The target is a DUF4280 domain-containing protein from Actinomycetes, possibly a single domain of it. Its site consists mostly of loops, together with a short strand near the C-terminus, and our binder is a nanobody. All structures and outcomes here are computed predictions, with no experiment behind them.

Target sequence: MPAVLTTGASIGCGHGGTVRLQPGQRTALVAGAAVLARGDLEGKPITNCGQTGPGFVPCTLVASVTGGASVTLRVGGRPALLATVTGLTNGNPPGVLTVLDPGQTSLSAT

Starting nanobody: EVQLVESGGGLVQPGRSLTLSCAASGFTFSNAAMGWYRQAPGKQRELVALIGDGIIYYADSVKGRFTISRDNAKNSIYLQMNSLRPEDTALYYCAKSEEDGIIDLLAEFAYWGQGTQVTVSS

In silico complex, binder last:
């Protein structure tokens, strides 16, 4: 059963960059970090993307989230995001979101 | 009418174990999202563990020591508490969410039992 994502997670672009996570709510905490829900990743900044060189555009933000929302767990009416999250960046070629560390193992959902 | 009745509390020495039970009636149990809360004297009620269809949660203070479980045949949830500490001393409540099968972390639980006292003392 996949872990729920919090602002304590590490989410990468696939090119060495990391997503700067920001909470969409600050009341529901796990291990001291806010639970992420659908809508919380889109548009968030990416720093340190290593996709450089001629013809490349480094990832600077999350462009879309395409999966990994819980069907059983909500945060203020919005589905919680899981370690199975999928999505794309604005890089060229686009980065693919990769959960490097969900940041906690106390809360799991489907 | 939803009814939740806790049992299994008592006085135990540190390092010992207890199992709490919550017998439920008045709703379709197999889809229920339920949990255990505790309240120590002078403190706010805190969430200890959740169980639902495809949901499991443990507070950091109890993870690795406590286990929540469900028995649909007995319409009951349980809290197995191992390696008990004085800090676990509290009144333990069983609770049920309003909506079956779904837990919203920002919504208050709608139904509560009377509580069962756990005291961990030398």
């Amino acid at each position: 059963m996949p872990a729920v994502l919090t602002t304590g997670a590490s989410i990468g672009c696939g090119h060495g960059g990391t997503v700067r996570l920001q909470p969409g709510q600050r009341t529901a905490l796990v291990a001291g970090a806010a639970v992420l829900a659908r809508g919380d990743l889109e548009g968030k900044p990416i720093t340190n993307c290593g996709q450089t060189g001629p013809g490349f555009v480094p990832c600077t933000l999350v462009a879309s989230v395409t999966g990994g929302a819980s069907v059983t767990l909500r945060v203020g009416g919005r589905p919680a995001l899981l370690a199975t999250v999928t999505g794309l960046t604005n890089g060229n070629p686009p980065g693919v979101l990769t959960v490097l560390d969900p940041g906690q193992t106390s809360l799991s959902a489907t | 009418e939803v009814q939740l009745v806790e049992s299994g509390g008592g006085l135990v020495q540190p390092g010992r174990s207890l199992t709490l039970s919550c017998a439920a009636s008045g709703f379709t149990f197999s889809n229920a999202a339920m949990g255990w809360y505790r309240q120590a004297p002078g403190k706010q009620r805190e969430l200890v563990a959740l169980i639902g269809d495809g949901i499991i949660y443990y507070a950091d203070s109890v993870k690795g020591r406590f286990t929540i479980s469900r028995d649909n045949a007995k319409n009951s949830i349980y809290l197995q508490m191992n390696s008990l500490r004085p800090e676990d001393t509290a009144l333990y409540y069983c609770a049920k969410s309003e909506e079956d099968g779904i837990i919203d972390l920002l919504a208050e639980f709608a139904y509560w039992g009377q509580g069962t006292q756990v005291t961990v003392s030398s």

Numbering is sequential along each chain, without an antibody scheme. Initially, the binder's CDR2 pairs with the backbone of target S106, S108 and T110, while CDR3 follows the target loop from T72 to G77. Each trial mutates the baseline, meaning the best design so far.

## Trial 1: G54T

If we swap in G54T, does the binder hold on any differently? Yes, its predicted hold weakens. In CDR2, glycine uses its backbone to hydrogen-bond with target T72 and T110. Threonine bonds to both but gives up the backbone pairing, suggesting that main-chain geometry matters here.

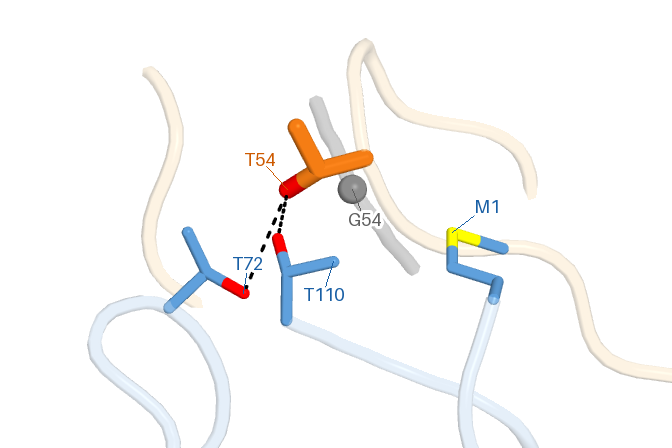
G54T near target M1, T72 and T110, with the old side chain gray, the new one orange and target residues blue. Dashes in these pictures mark polar contacts in a single prediction; the text follows the consensus of the predictions, so the two can differ.

## Trial 2: D53E

Does D53E hurt binding? No, predicted binding is essentially unchanged. Either acid only grazes target T72, so the extra length seems to offer little. We keep aspartate.

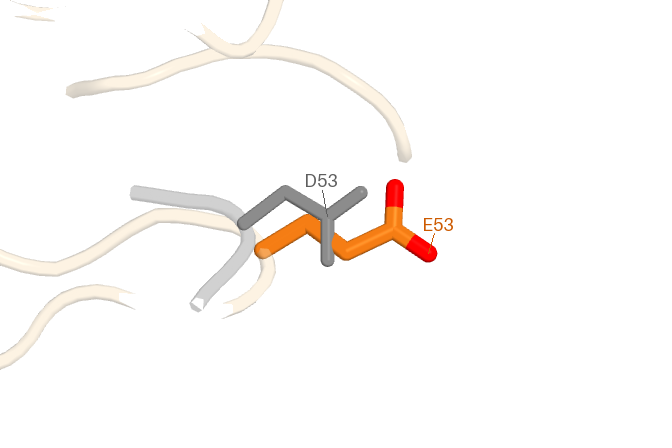
D53E, with no target residue near enough to draw.

## Trial 3: G54V

What would you expect from G54V? Expect weaker binding. Valine rests against target M1 but loses glycine's bonds to T72 and T110. Binder I56 and Y58 also lose their backbone pairing, as though the added bulk displaces CDR2.

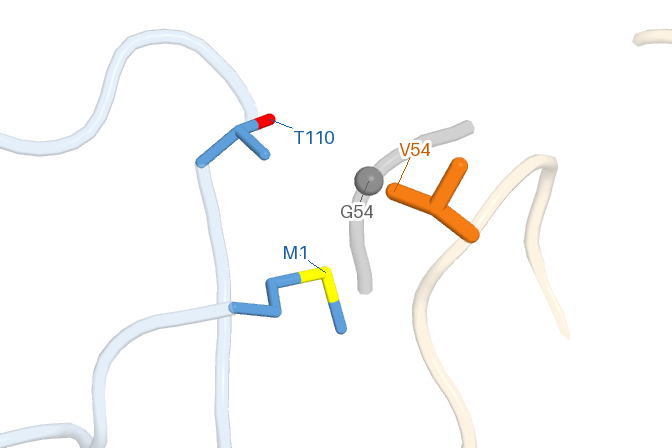
G54V beside target M1 and T110.

## Trial 4: L105E

Is L105E likely to be harmful? Yes, the predicted harm is large. This CDR3 leucine nestles against target A28, V35 and L73 and pairs with the backbone of R74. Glutamate merely brushes target T27, probably because burying a charge in that hydrophobic patch is costly.

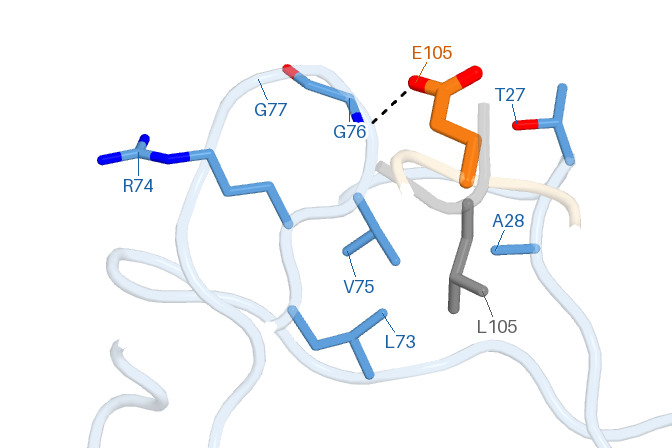
L105E with target T27, A28 and L73 through G77.

## Trial 5: Y57I

Is the interaction likely to be reinforced by Y57I? No, it is predicted to be badly undermined. This CDR2 tyrosine spans target V30, S106 and L107, whereas the shorter isoleucine reaches only L107. Nearby backbone bonds to target S108 and T110 disappear too.

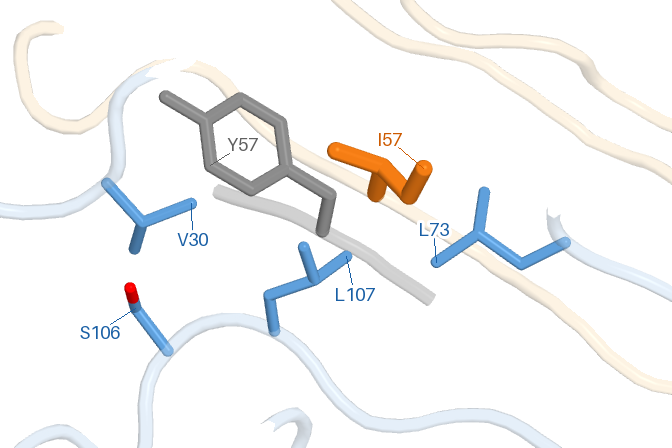
Y57I among target V30, L73, S106 and L107.

## Trial 6: Y58F

Does swapping in Y58F change the binder's hold? Yes, it is predicted to hold on better. Both CDR2 residues make the same backbone bond with target S106, so the contacts do not explain why removing the hydroxyl helps. F58 joins the baseline.

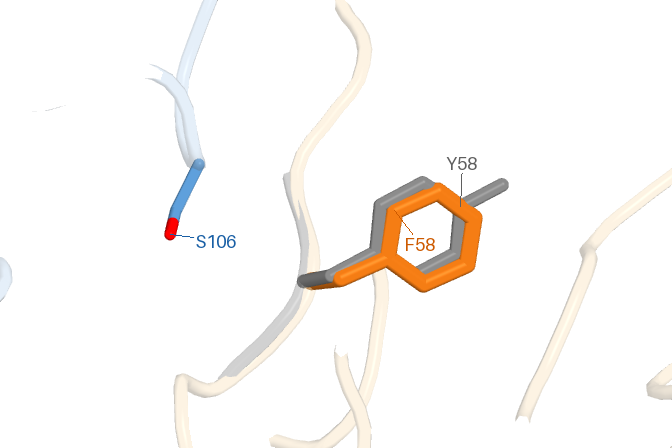
Y58F beside target S106.

## Trial 7: Y57R

Does Y57R hurt binding? Yes, predicted binding falls sharply. Arginine retains target L107 and bonds to the backbone of L29, but gives up tyrosine's packing against V30 and S106. Binder G54, D60 and E99 also lose polar contacts, which may add to the cost.

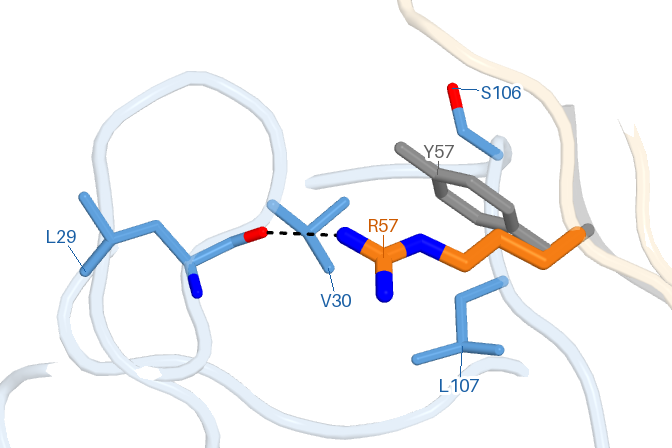
Y57R with target L29, V30, S106 and L107.

## Trial 8: F58Q

What should we expect if we apply F58Q? Expect stronger binding. The backbone bond to target S106 survives, so an aromatic ring appears unnecessary, although no new contact accounts for the gain. Q58 is carried forward.

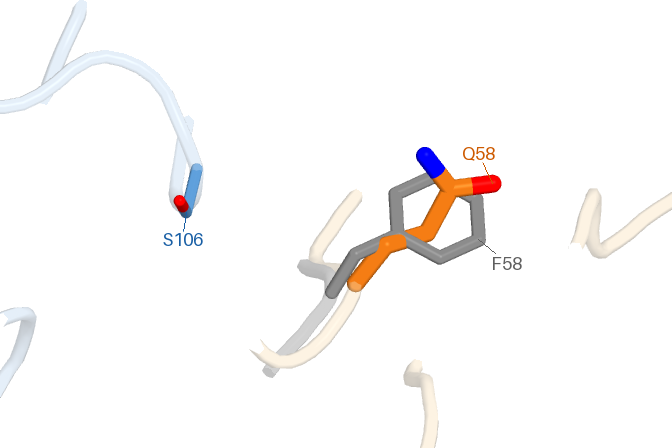
F58Q beside target S106.

## Trial 9: Y57R beside Q58

Is Y57R likely to be harmful on this baseline? Yes, modelled binding is much weaker. Arginine trades tyrosine's packing against target S106 for a bond to the L29 backbone, and binder D60 again loses its bond to target S106. New hydrophobic contacts from binder I55 apparently cannot compensate.

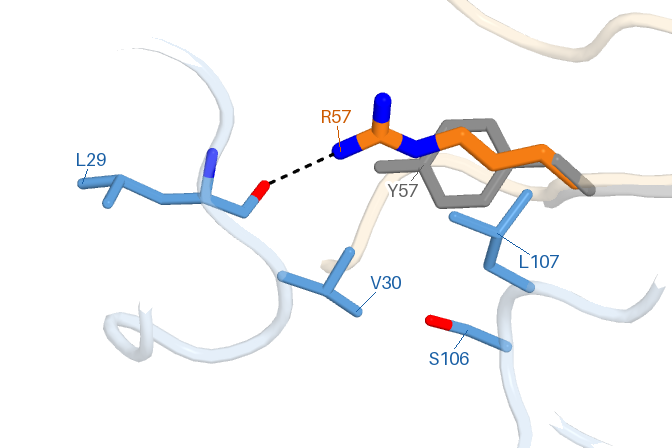
Y57R near target L29, V30, S106 and L107.

## Trial 10: I102E

Is I102E likely to reinforce the interaction? No, we predict a weaker one. In CDR3, isoleucine lies against target T72 and R74. Glutamate keeps the first contact and forms a salt bridge with R74, but binder E99 loses its own bridge to that arginine. We may be sacrificing packing just to exchange charge partners.

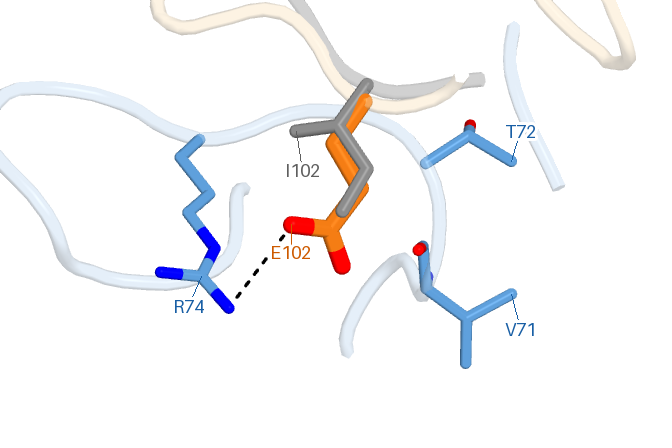
I102E with target V71, T72 and R74.

## Trial 11: Y57R, Q58Y and I103F

If we swap in Y57R, Q58Y and I103F together, does the hold change? Yes, the predicted hold improves, and all three enter the baseline.

Arginine again exchanges packing against target S106 for a bond to the L29 backbone, while binder Y58 preserves its position's backbone pairing. In CDR3, phenylalanine keeps isoleucine's contacts with target L73 and R74 but drops the backbone bond to T72. Binder I55 gains contact with target L73, and framework K63 with target T105. Since Y57R alone fared badly, context seems to matter, but we cannot credit any single mutation.

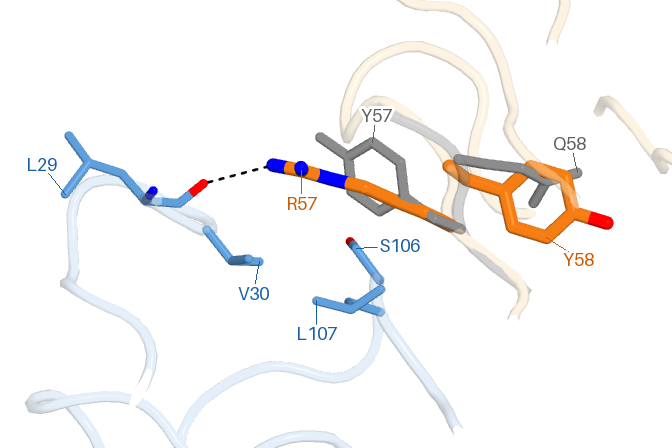
Y57R and Q58Y with target L29, V30, S106 and L107.

## Trial 12: Y58W

Does Y58W hurt binding? Yes, severely in the prediction. Tryptophan settles against target V30 and L107 and loses the backbone bond to S106 that tyrosine, phenylalanine and glutamine all keep. Its larger ring system may pull the main chain out of position.

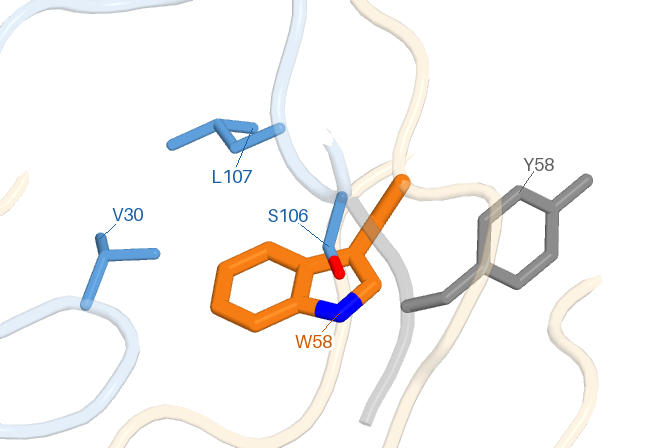
Y58W among target V30, S106 and L107.

## Trial 13: I56L, Y58A and D104L

What would you expect from combining I56L, Y58A and D104L? Expect far weaker binding. In the baseline, binder I56 and Y58 pair with target S108 and S106, and binder D104 bonds to target G76 and G77. The variant cannot be placed reliably, so we can neither read its contacts nor divide the blame.

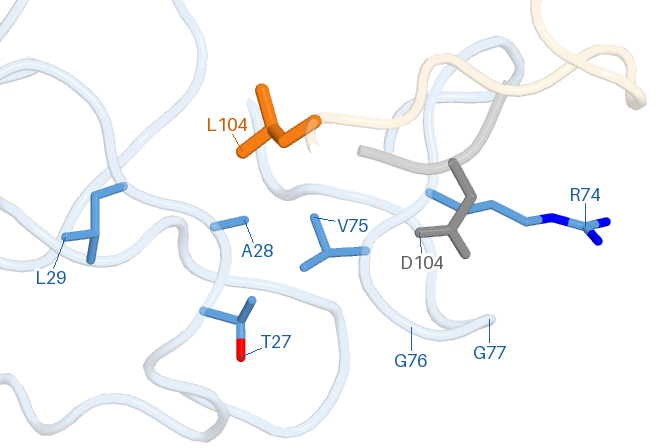
D104L, overlaid on the baseline pose, with target T27 through L29 and R74 through G77.

## Trial 14: D104I

Is D104I alone likely to do harm? Yes, a large loss is predicted. Aspartate hydrogen-bonds to the backbone of target G76 and G77, which a hydrocarbon side chain cannot do. That is a plausible cause, though the variant has no dependable pose to inspect.

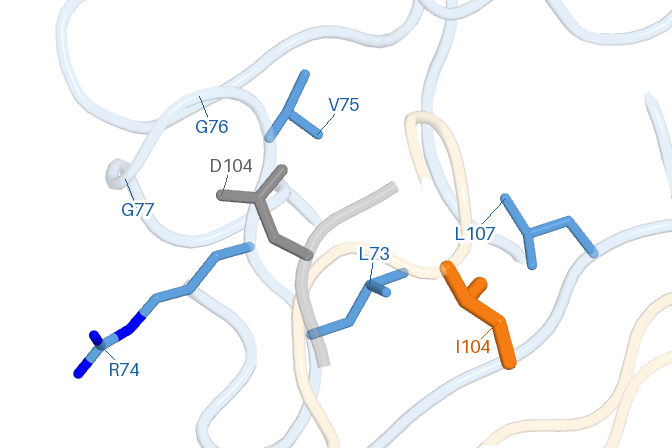
D104I, overlaid on the baseline pose, with target L73 through G77 and L107.

## Trial 15: G54L

Might G54L reinforce the interaction? No, predicted binding is greatly weakened. Where this variant sits is uncertain, but the threonine and valine results suggest that glycine's spot beside target T72 and T110 tolerates side chains poorly.

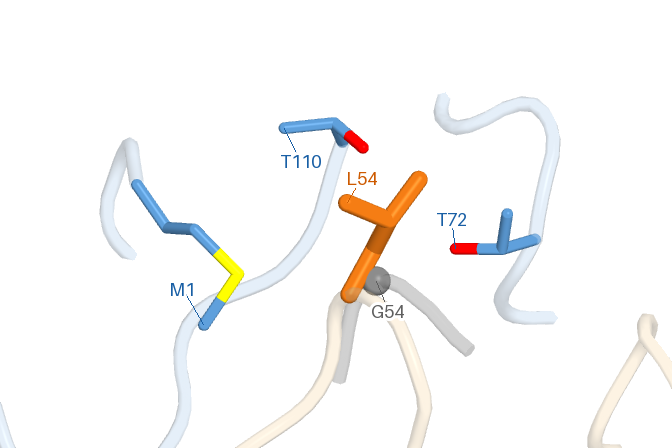
G54L near target M1, T72 and T110.

## Trial 16: F103Q

With F103Q swapped in, does the binder hold on differently? Yes, it loses much of its predicted hold. Glutamine still touches target L73 and pairs with R74, even restoring the backbone bond to T72. Those contacts do not explain the drop; perhaps L73 prefers a hydrophobic partner such as phenylalanine or isoleucine.

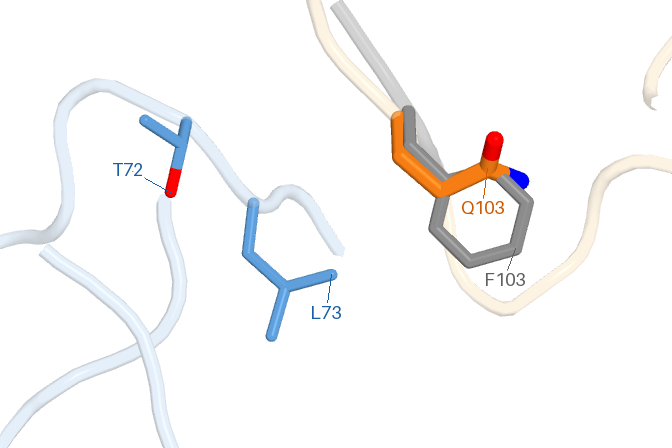
F103Q beside target T72 and L73.

## Trial 17: D53Y, I55N and D104T

Do D53Y, I55N and D104T together hurt binding? Yes, computed binding is far weaker, and no trustworthy pose emerges. Binder D53 only skimmed the target, but I55 covered target T72 and L73, and binder D104 held the target's glycine pair. Losing either role could matter, though the effects are inseparable here.

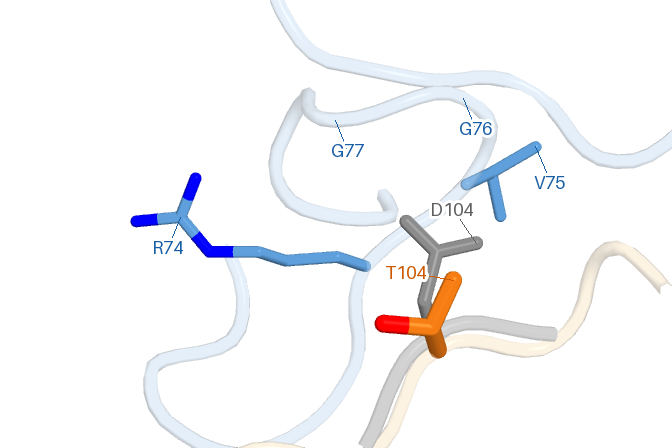
D104T with target R74 through G77.

## Trial 18: D53L

What should we expect from D53L? Expect roughly unchanged binding. Where aspartate hardly reached target T72, leucine packs against it and adds a backbone hydrogen bond. Binder G54 and I55 lose their contacts with that threonine, so the changes may cancel. Aspartate stays.

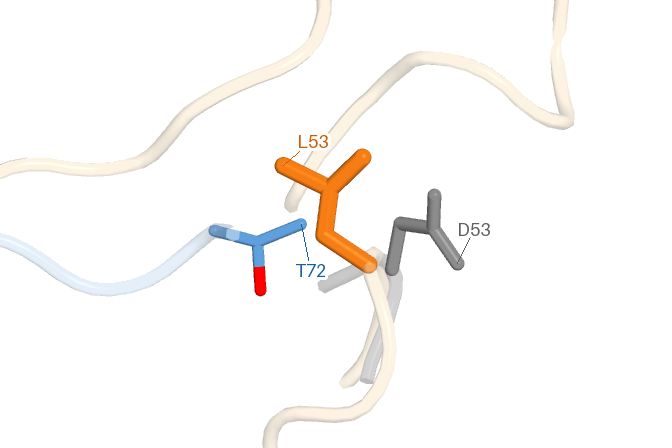
D53L beside target T72.

## Trial 19: G54L, I55T and I56L

Are G54L, I55T and I56L likely to be harmful together? Yes, the predicted damage is large. Binder L54 keeps the pairing with target T110 but replaces glycine's bond to T72 with packing. Binder T55 bonds to target T72 while giving up isoleucine's packing there and on L73. Binder L56 preserves the contacts with target M1 and S108. G54L was damaging alone and may suffice to explain this result.

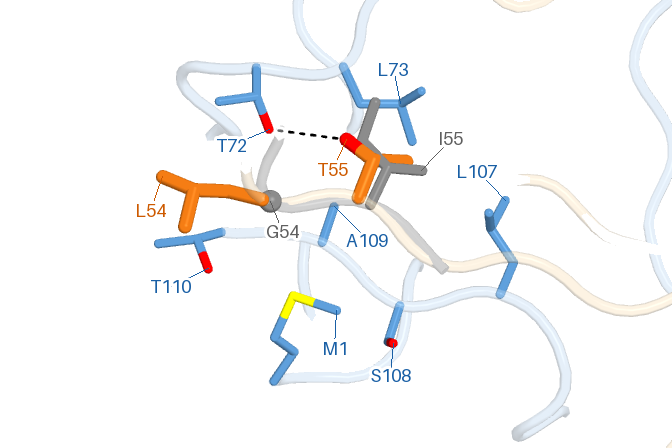
I55T and G54L with target M1, T72, L73 and L107 through T110.

## What this target wants

The best design is the one from trial 11. It differs from the start by Y57R and I103F, and its predicted binding is far better, with a confidently modelled interface.

Final nanobody: EVQLVESGGGLVQPGRSLTLSCAASGFTFSNAAMGWYRQAPGKQRELVALIGDGIIRYADSVKGRFTISRDNAKNSIYLQMNSLRPEDTALYYCAKSEEDGIFDLLAEFAYWGQGTQVTVSS

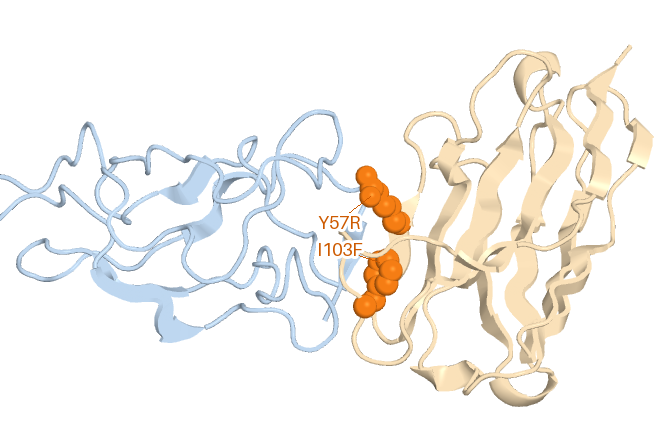
The final complex, with the target pale blue, the binder pale orange and the Y57R and I103F side chains as orange spheres.

The predictions favor backbone pairing along two stretches of the target, supported by hydrophobic packing. In CDR3, they favor nonpolar side chains at binder 102, 103 and 105: isoleucine against target T72 and R74, phenylalanine against L73, and leucine in the patch around A28 and V35. Between them, binder D104 supplies hydrogen bonds to the backbone of target G76 and G77.

In CDR2, they favor glycine at 54 and intact backbone pairing from 56 and 58 to target S108 and S106. Binder 58 accepts tyrosine, phenylalanine or glutamine, with glutamine best beside Y57, and binder 53 tolerates both glutamate and leucine. Binder 57 suits tyrosine, with arginine favored only in the company of Y58 and F103.

The predictions argue against bulk at binder 54, isoleucine at 57 or 104, tryptophan at 58, glutamate at 102 or 105, and glutamine at 103.